The surface that the binder came to cover spanned an N-terminal helix, a helix near the C-terminus, a short strand and neighbouring loops, and it mixed charged, polar and oily side chains. It belonged to large ribosomal subunit protein eL18 from Candidatus Altarchaeota. All the structures and binding outcomes described here came from computer prediction rather than measurement.

Target sequence: MRTHYAEDVNRLQLIEELKKTAKEKNAAVWGKIADELSRTRKKRRCVNVWKINKFTQKGDVVLIPGKVLGDGILDHKVEVAAFKFTENAKEKIKDYGGEIISIPELLKKNPEGSNIKIIS

The binder was a nanobody of 116 residues, numbered sequentially along the chain rather than by an antibody scheme.

Starting sequence: QVQLQESGGGLVQPGGSLRLSCAASGDTSGLFVYGWYRQSPGKQRELVATITTSGFKYHVYSVKGRFTISRENAKNAWYLQMNSLKPEDTGVYYCHADRGFEPFSWGQGTQVTVSS

Each mutant was made from the baseline, the best binder so far, and compared with it. The first baseline was the starting sequence, which had no reliable predicted position on the target.

## Mutant 1: CDR1 and CDR3

Carrying Phe32→His and Phe101→Leu, the binder was predicted to attach less firmly. One aromatic ring became polar and the other gave way to an aliphatic chain. Neither baseline nor mutant docked convincingly, so contacts could not explain the decline.

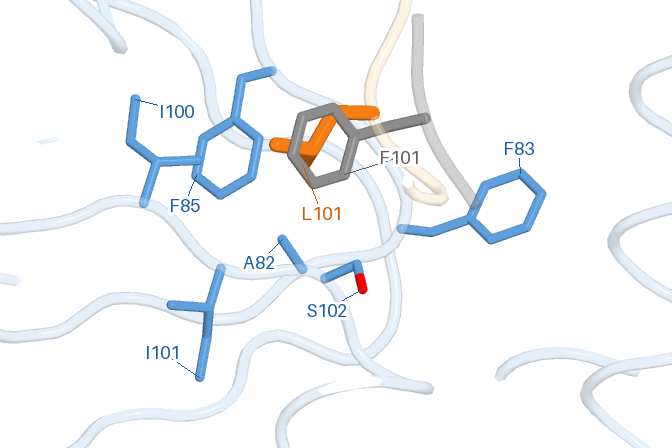
Phe101→Leu near target Phe85, Ile101 and Ser102, with the old side chain gray, the new one orange and target residues blue. Here and below, any dashes link polar atoms that lie close in one sampled model; a bond that most other predictions lack is treated as absent in the text.

## Mutant 2: CDR1 and CDR2

Here Phe32→Leu and Phe56→Asn lowered predicted binding. Both removed aromatic surface, but with the binder's placement still uncertain, the cost could not be traced to either.

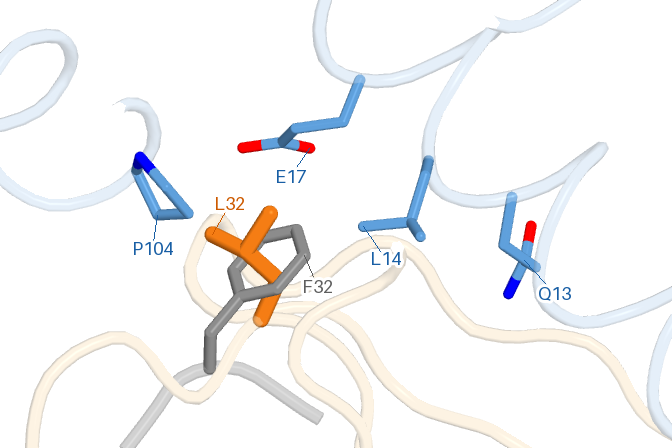
Phe32→Leu near target Gln13, Leu14, Glu17 and Pro104.

## Mutant 3: CDR1 and CDR3

There was reason to expect that Val33→Ile with Gly100→Ala made binding weaker. Each added a carbon, and alanine also restricts a backbone more than glycine does. Again there was no dependable interface to interpret.

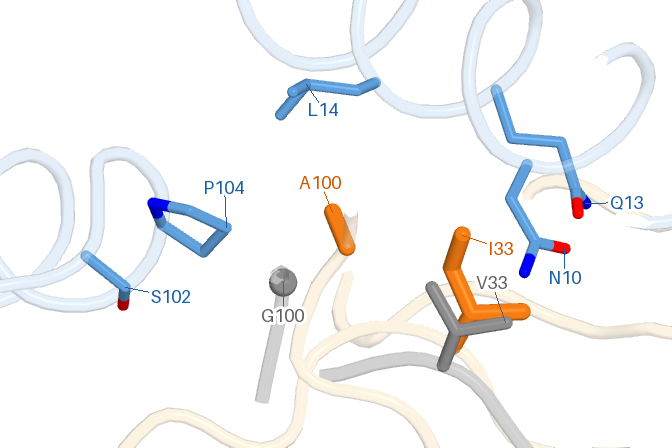
Val33→Ile and Gly100→Ala near target Asn10, Gln13, Ser102 and Pro104.

## Mutant 4: CDR3

Bearing Phe101→Leu alone, the binder was predicted to bind far more strongly. It now settled into a definite position, with Leu101 resting against the target's Phe85, Ile101 and Ser102. Leucine probably fitted this largely hydrophobic patch better than a rigid ring did. The same mutation had been in mutant 1, which implicated His32 in that decline. This mutant became the baseline.

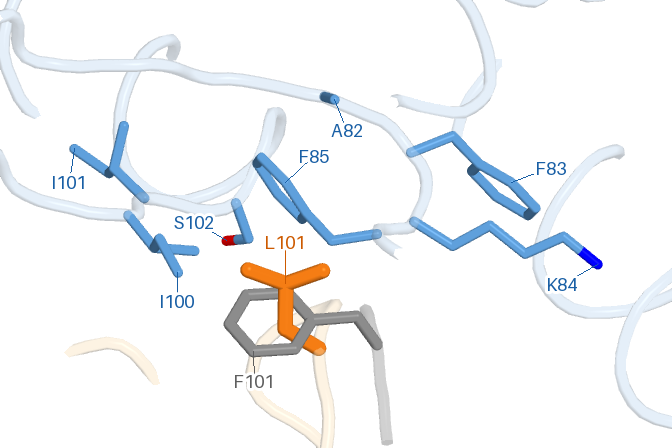
Phe101→Leu beside target Phe85, Ile101 and Ser102.

## Mutant 5: CDR2

Carrying Ser54→Thr, the binder was predicted to attach far less firmly. Ser54 had hydrogen-bonded to the target's Glu17 through both backbone and side chain, whereas the mutant could not be placed reliably. Threonine kept the hydroxyl, so its extra methyl may have disturbed a tight geometry.

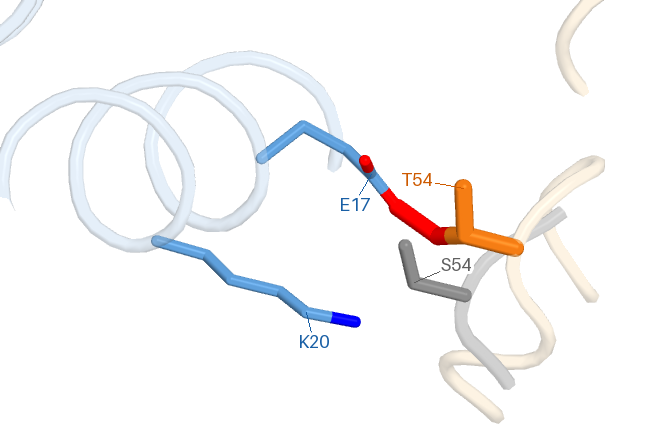
Ser54→Thr beside target Glu17 and Lys20.

## Mutant 6: CDR1 and CDR3

Here Phe32→Leu and Glu102→Gln sharply lowered predicted binding, and the binder lost its defined position. Phe32 had lain against the target's Leu14, Glu17 and Pro104, while Glu102 had sat near the like-charged target Glu87. Any relief from removing that repulsion may have been outweighed by losing the ring, though the mutations were not separated.

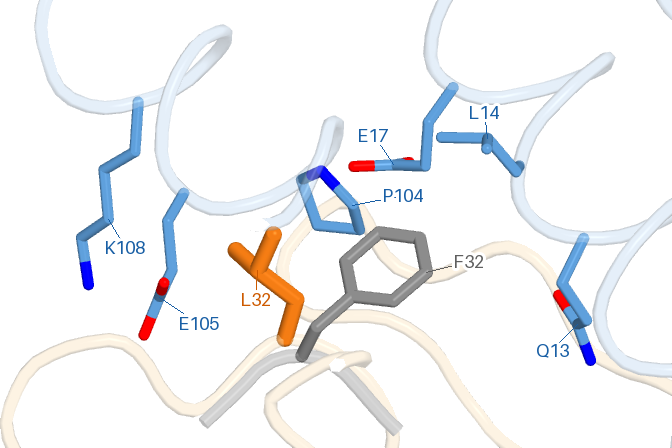
Phe32→Leu among target Leu14, Glu17 and Pro104.

## Mutant 7: CDR3

There was reason to expect that Asp98→Gln with Phe104→Tyr made binding much weaker. Asp98 had formed a salt bridge with the target's Arg2 and a hydrogen bond to its Asn10, and Phe104 had leaned on the same arginine. No credible complex remained. Neutral glutamine could not have replaced the charge pairing, although this mutant alone could not assign blame.

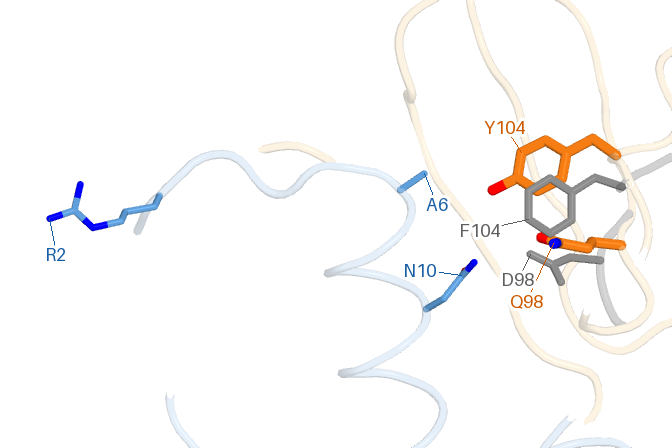
Asp98→Gln and Phe104→Tyr near target Arg2, Ala6 and Asn10.

## Mutant 8: CDR2

Bearing Phe56→Tyr and Lys57→Thr, the binder was predicted to bind far less strongly. Phe56 had covered the target's Glu16, Glu17 and Lys20 and made a backbone hydrogen bond to its Gln13, which Lys57 only grazed. The mutant's placement was too uncertain to show whether the added ring hydroxyl or the replaced lysine mattered more.

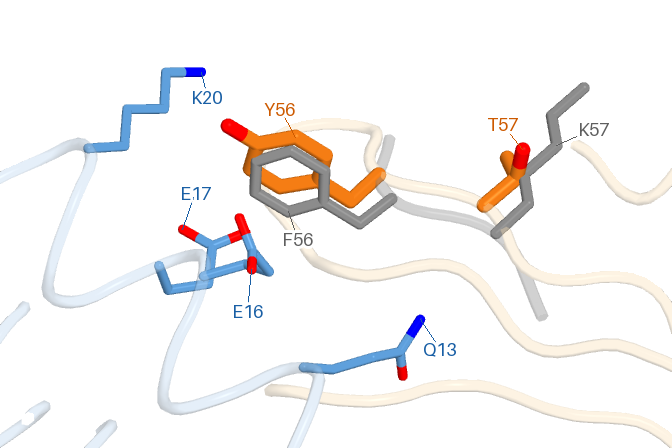
Phe56→Tyr and Lys57→Thr along target Gln13, Glu16, Glu17 and Lys20.

## Mutant 9: CDR2

Carrying Ser54→Asp, the binder was predicted to attach far less firmly and no longer docked convincingly. Aspartate replaced a hydroxyl that had bonded to the target's Glu17 with a carboxylate likely to repel it. Together with threonine, this suggested a need for a very small hydrogen-bond donor.

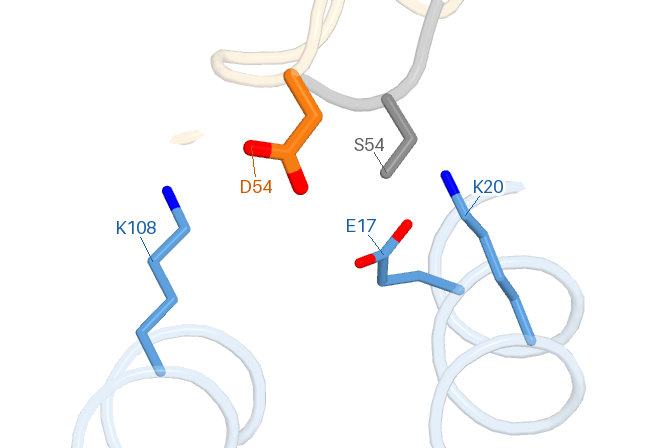
Ser54→Asp near target Glu17, Lys20 and Lys108.

## Mutant 10: CDR1 and CDR3

Here Phe32→Leu and Gly100→Asp greatly lowered predicted binding, leaving no trustworthy placement. The ring against the target's Leu14, Glu17 and Pro104 was again removed. Gly100 had just brushed the target's Phe83, Ser102 and Pro104, where a charged side chain may have lacked room. Either mutation could have been responsible.

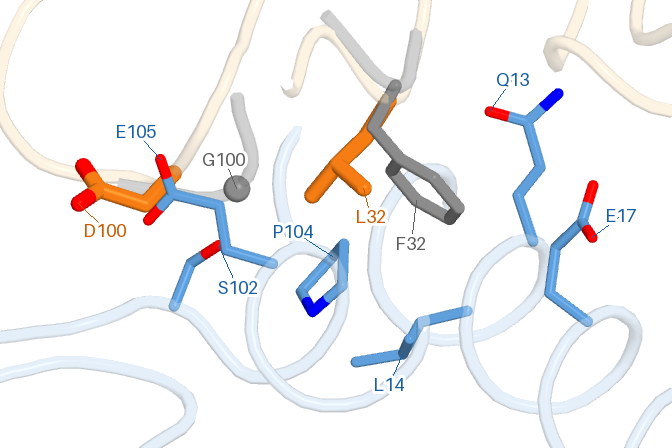
Phe32→Leu and Gly100→Asp, laid onto the baseline's pose, near target Leu14, Glu17, Ser102 and Pro104.

## Mutant 11: CDR3

There was reason to expect that Phe104→Tyr made binding neither stronger nor weaker. Phenylalanine had rested on the target's Arg2, whereas tyrosine made only glancing contact with its Asn10. The baseline was kept, but this tolerance pointed to Asp98→Gln as the main liability in mutant 7.

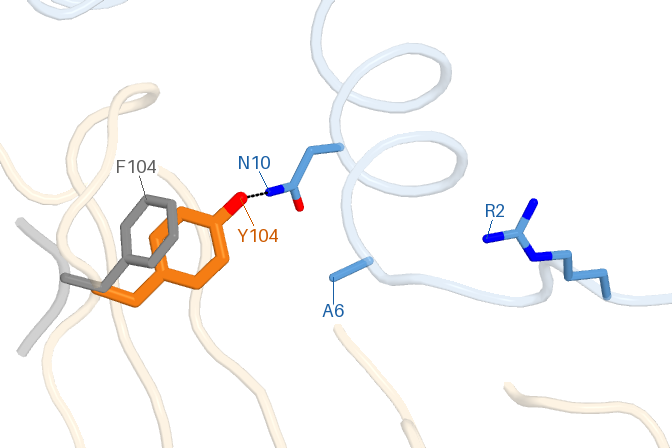
Phe104→Tyr near target Arg2, Ala6 and Asn10.

## Mutant 12: CDR2 and CDR3

Bearing Ile51→Gln and Glu102→His, the binder was predicted to bind far less strongly, with no settled position. Ile51 had scarcely reached the target's Gln13, and Glu102 had been near its Glu87, so these contacts explained little. Position 51 often faces a nanobody's core, where a polar residue might have unsettled the loop.

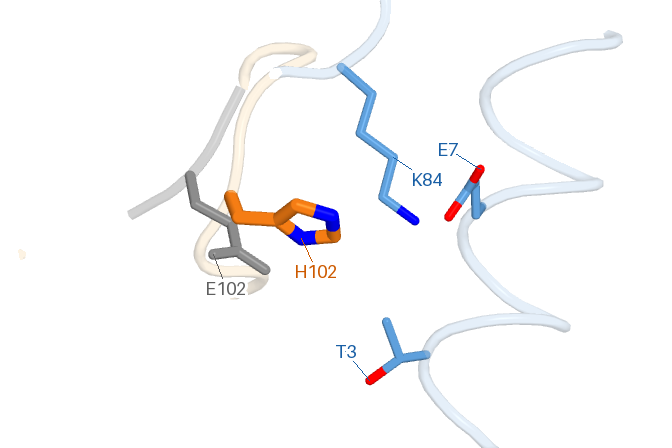
Glu102→His near target Thr3, Glu7 and Lys84.

## Mutant 13: CDR2 and CDR3

Carrying Tyr58→Arg and Leu101→Ile, the binder was predicted to attach less firmly. Tyr58 had hydrogen-bonded to the target's Tyr5 and nestled against Tyr5 and Val9, while arginine lay against the target's Leu12 and Gln13 instead. The new isoleucine kept contact with the target's Phe85 and Ser102 but not its Ile101.

Binder Ser54 also lost its backbone bond to target Glu17, and binder Glu102 approached the like-charged target Glu7. Fresh packing elsewhere apparently did not compensate.

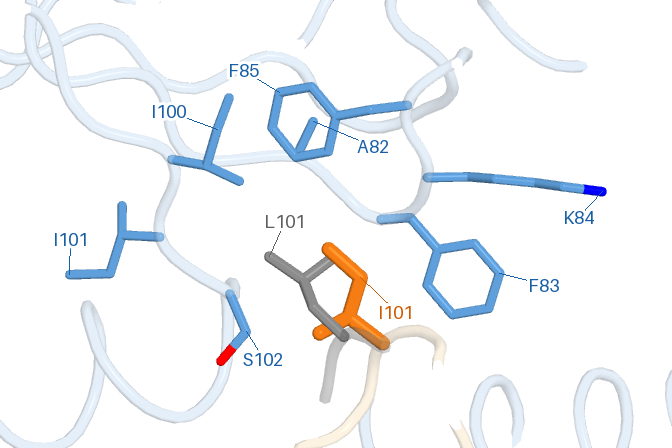
Leu101→Ile beside target Phe85, Ile101 and Ser102.

## Mutant 14: CDR1 and CDR2

Here Leu31→Ile and Thr53→Phe raised predicted binding. Thr53 had hardly met the target's Glu17, but phenylalanine lay against both Glu17 and Lys108, whose carbon stems can support a ring. Leu31 had made no consistent contact, whereas the backbones of Ile31 and binder Ser29 now hydrogen-bonded to that lysine.

Binder Val33 gained contact with target Asn10, while binder Phe32 drew away from target Glu17. The credit belonged to the pair, and both mutations entered the baseline.

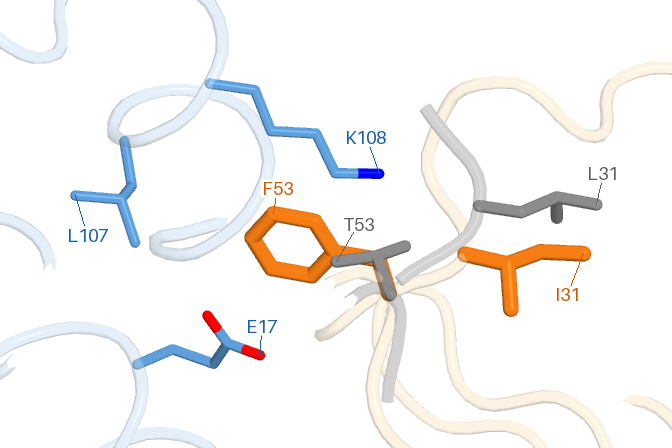
Thr53→Phe and Leu31→Ile near target Glu17, Leu107 and Lys108.

## Mutant 15: CDR2

There was reason to expect that Phe56→Tyr with Lys57→Gln made binding weaker. Tyrosine preserved the contacts with the target's Gln13, Glu16, Glu17 and Lys20, and glutamine skimmed Gln13 as lysine had. The visible loss was nearby, in the backbone bond from binder Ser54 to target Glu17, suggesting a small shift of the loop.

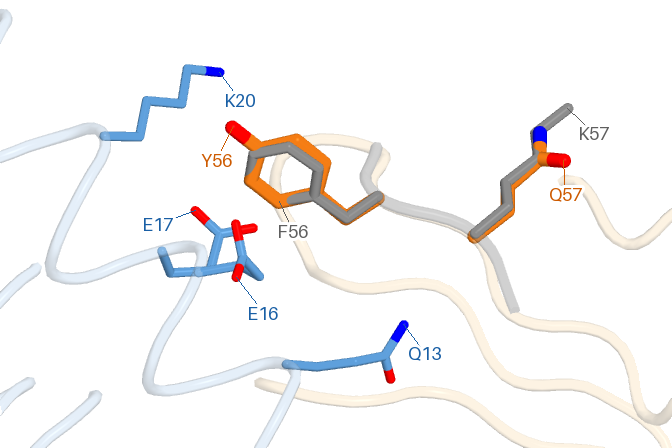
Phe56→Tyr and Lys57→Gln along target Gln13, Glu16, Glu17 and Lys20.

## Mutant 16: CDR1

Bearing Ile31→Val, the binder was predicted to bind with about unchanged strength. The hydrogen bond to the target's Lys108 survived, plausibly because it used the backbone and both side chains were β-branched. Added packing of binder Tyr58 on target Tyr5 and binder Leu101 on target Ile101 brought no clear benefit, so Ile31 stayed.

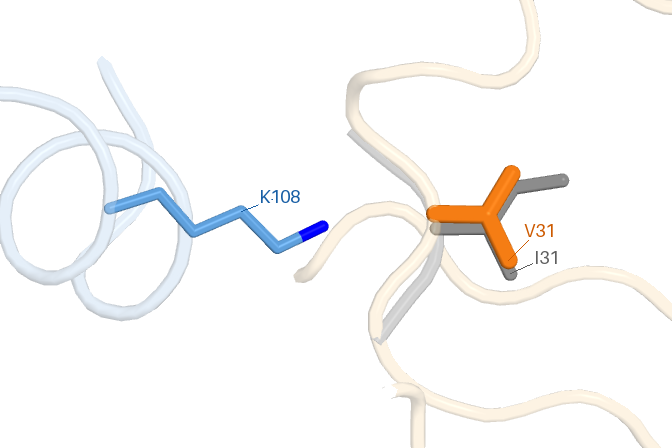
Ile31→Val beside target Lys108.

## Mutant 17: CDR1

Carrying Gly30→Ile and Val33→Leu, the binder was predicted to attach far more firmly. Position 30 merely traded a light touch on the target's Lys108 for one on its Glu105. Leu33 kept valine's contact with the target's Asn10 and extended to its Gln13. Binder Phe32, Ser54 and Tyr58 gained packing on target Gln13, Lys20 and Tyr5, respectively.

Binder Ile31 lost its bond to target Lys108, and binder Tyr37 left target Ala6. Still, the binder seemed better seated along the helix, whether through leucine's reach, a stiffer loop or both. Both mutations joined the baseline.

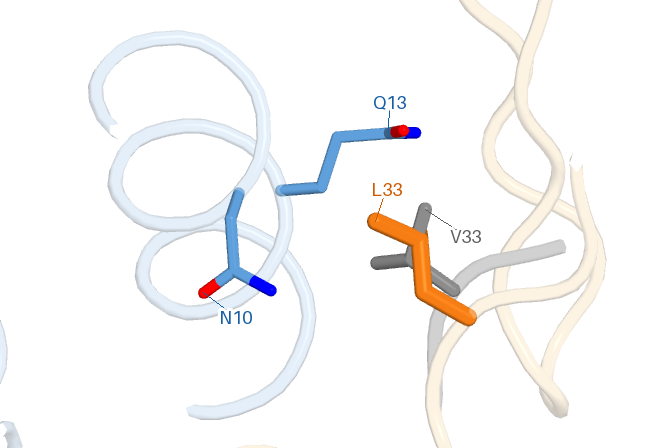
Val33→Leu beside target Asn10 and Gln13.

## Mutant 18: CDR2 and CDR3

Here Ser54→Leu and Glu102→Gln sharply lowered predicted binding. Leucine touched the target's Glu17 but lost serine's hydrogen bonds to it and the contact with target Lys20. Glu102 had bonded to the backbone of the target's Met1, whereas glutamine bonded to its Glu7.

Binder Asp98 and Gly100 also lost their links to target Arg2, and binder Thr52 no longer packed on target Glu17. Both loops were disturbed, so the result agreed with the earlier preference for serine without isolating it.

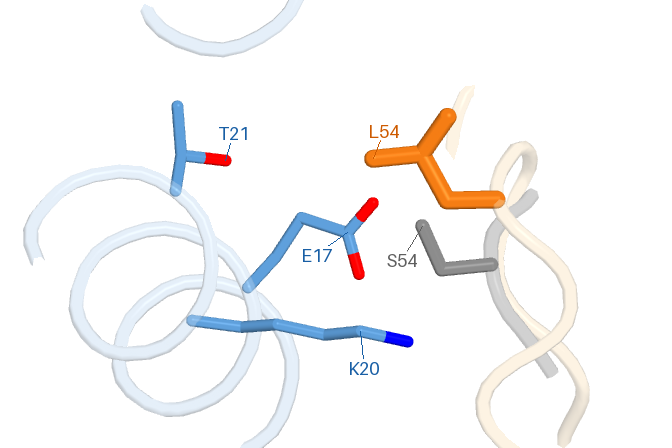
Ser54→Leu near target Glu17, Lys20 and Thr21.

## Mutant 19: CDR1 and CDR3

There was reason to expect that Leu33→Phe with Phe104→Met made binding weaker. Phe33 retained the target's Asn10 but not its Gln13, and Met104 retained the target's Arg2 but not its Met1. Binder Phe32, Phe53 and Ser54 lost packing on target Gln13, Glu17 and Lys20, respectively. Several older contacts returned, as though the seating gained in mutant 17 had been partly undone.

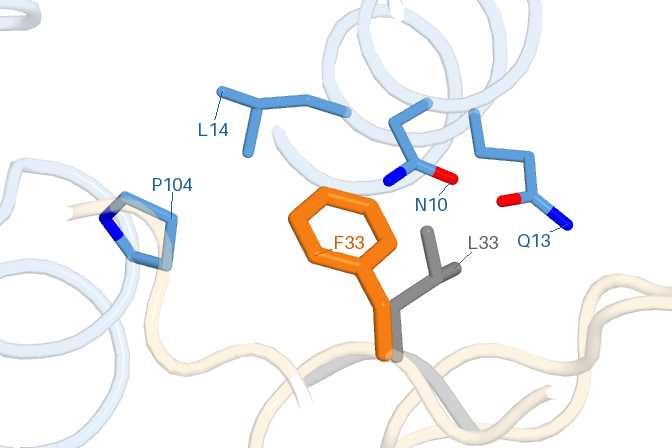
Leu33→Phe near target Asn10, Gln13, Leu14 and Pro104.

## What the predictions favored

The best design overall was mutant 17, carrying Gly30→Ile, Leu31→Ile, Val33→Leu, Thr53→Phe and Phe101→Leu. It had a confidently modelled interface and far stronger predicted binding than the start.

Final sequence: QVQLQESGGGLVQPGGSLRLSCAASGDTSIIFLYGWYRQSPGKQRELVATITFSGFKYHVYSVKGRFTISRENAKNAWYLQMNSLKPEDTGVYYCHADRGLEPFSWGQGTQVTVSS

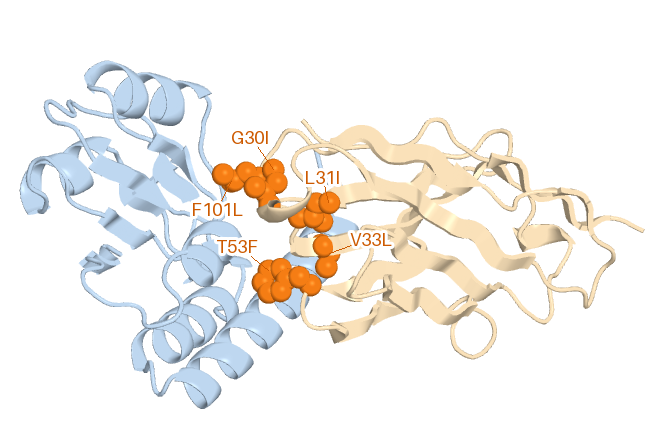
The final complex, with the target pale blue, the binder pale orange and side chains that differ from the start as orange spheres.

The predictions favored hydrophobic side chains of particular shapes. The best-supported gain was leucine at binder position 101, against the target's Phe85, Ile101 and Ser102. Along the target's N-terminal helix, the favored design placed Tyr58 on Tyr5 and Val9, Leu33 on Asn10 and Gln13, Phe32 on Gln13 and Leu14, and Phe56 across Glu16, Glu17 and Lys20. Binder Phe53 spanned target Glu17 and Lys108. Evidence for these positions came from paired mutations.

Polar partners completed the interface. The target's Glu17 favored a small hydroxyl at binder position 54, and its Arg2 appeared to need the acidic Asp98. Binder Thr50, Thr52 and Arg99, bonded to target Gln13, Glu17 and Glu105, were never varied.

The predictions argued against a larger or acidic residue at binder position 54 and against neutralizing Asp98. Less directly, they discouraged replacing Phe32, Phe56, Tyr58, Gly100 or Glu102. Conservative swaps, valine at 31 and tyrosine at 104, were tolerated without predicted gain.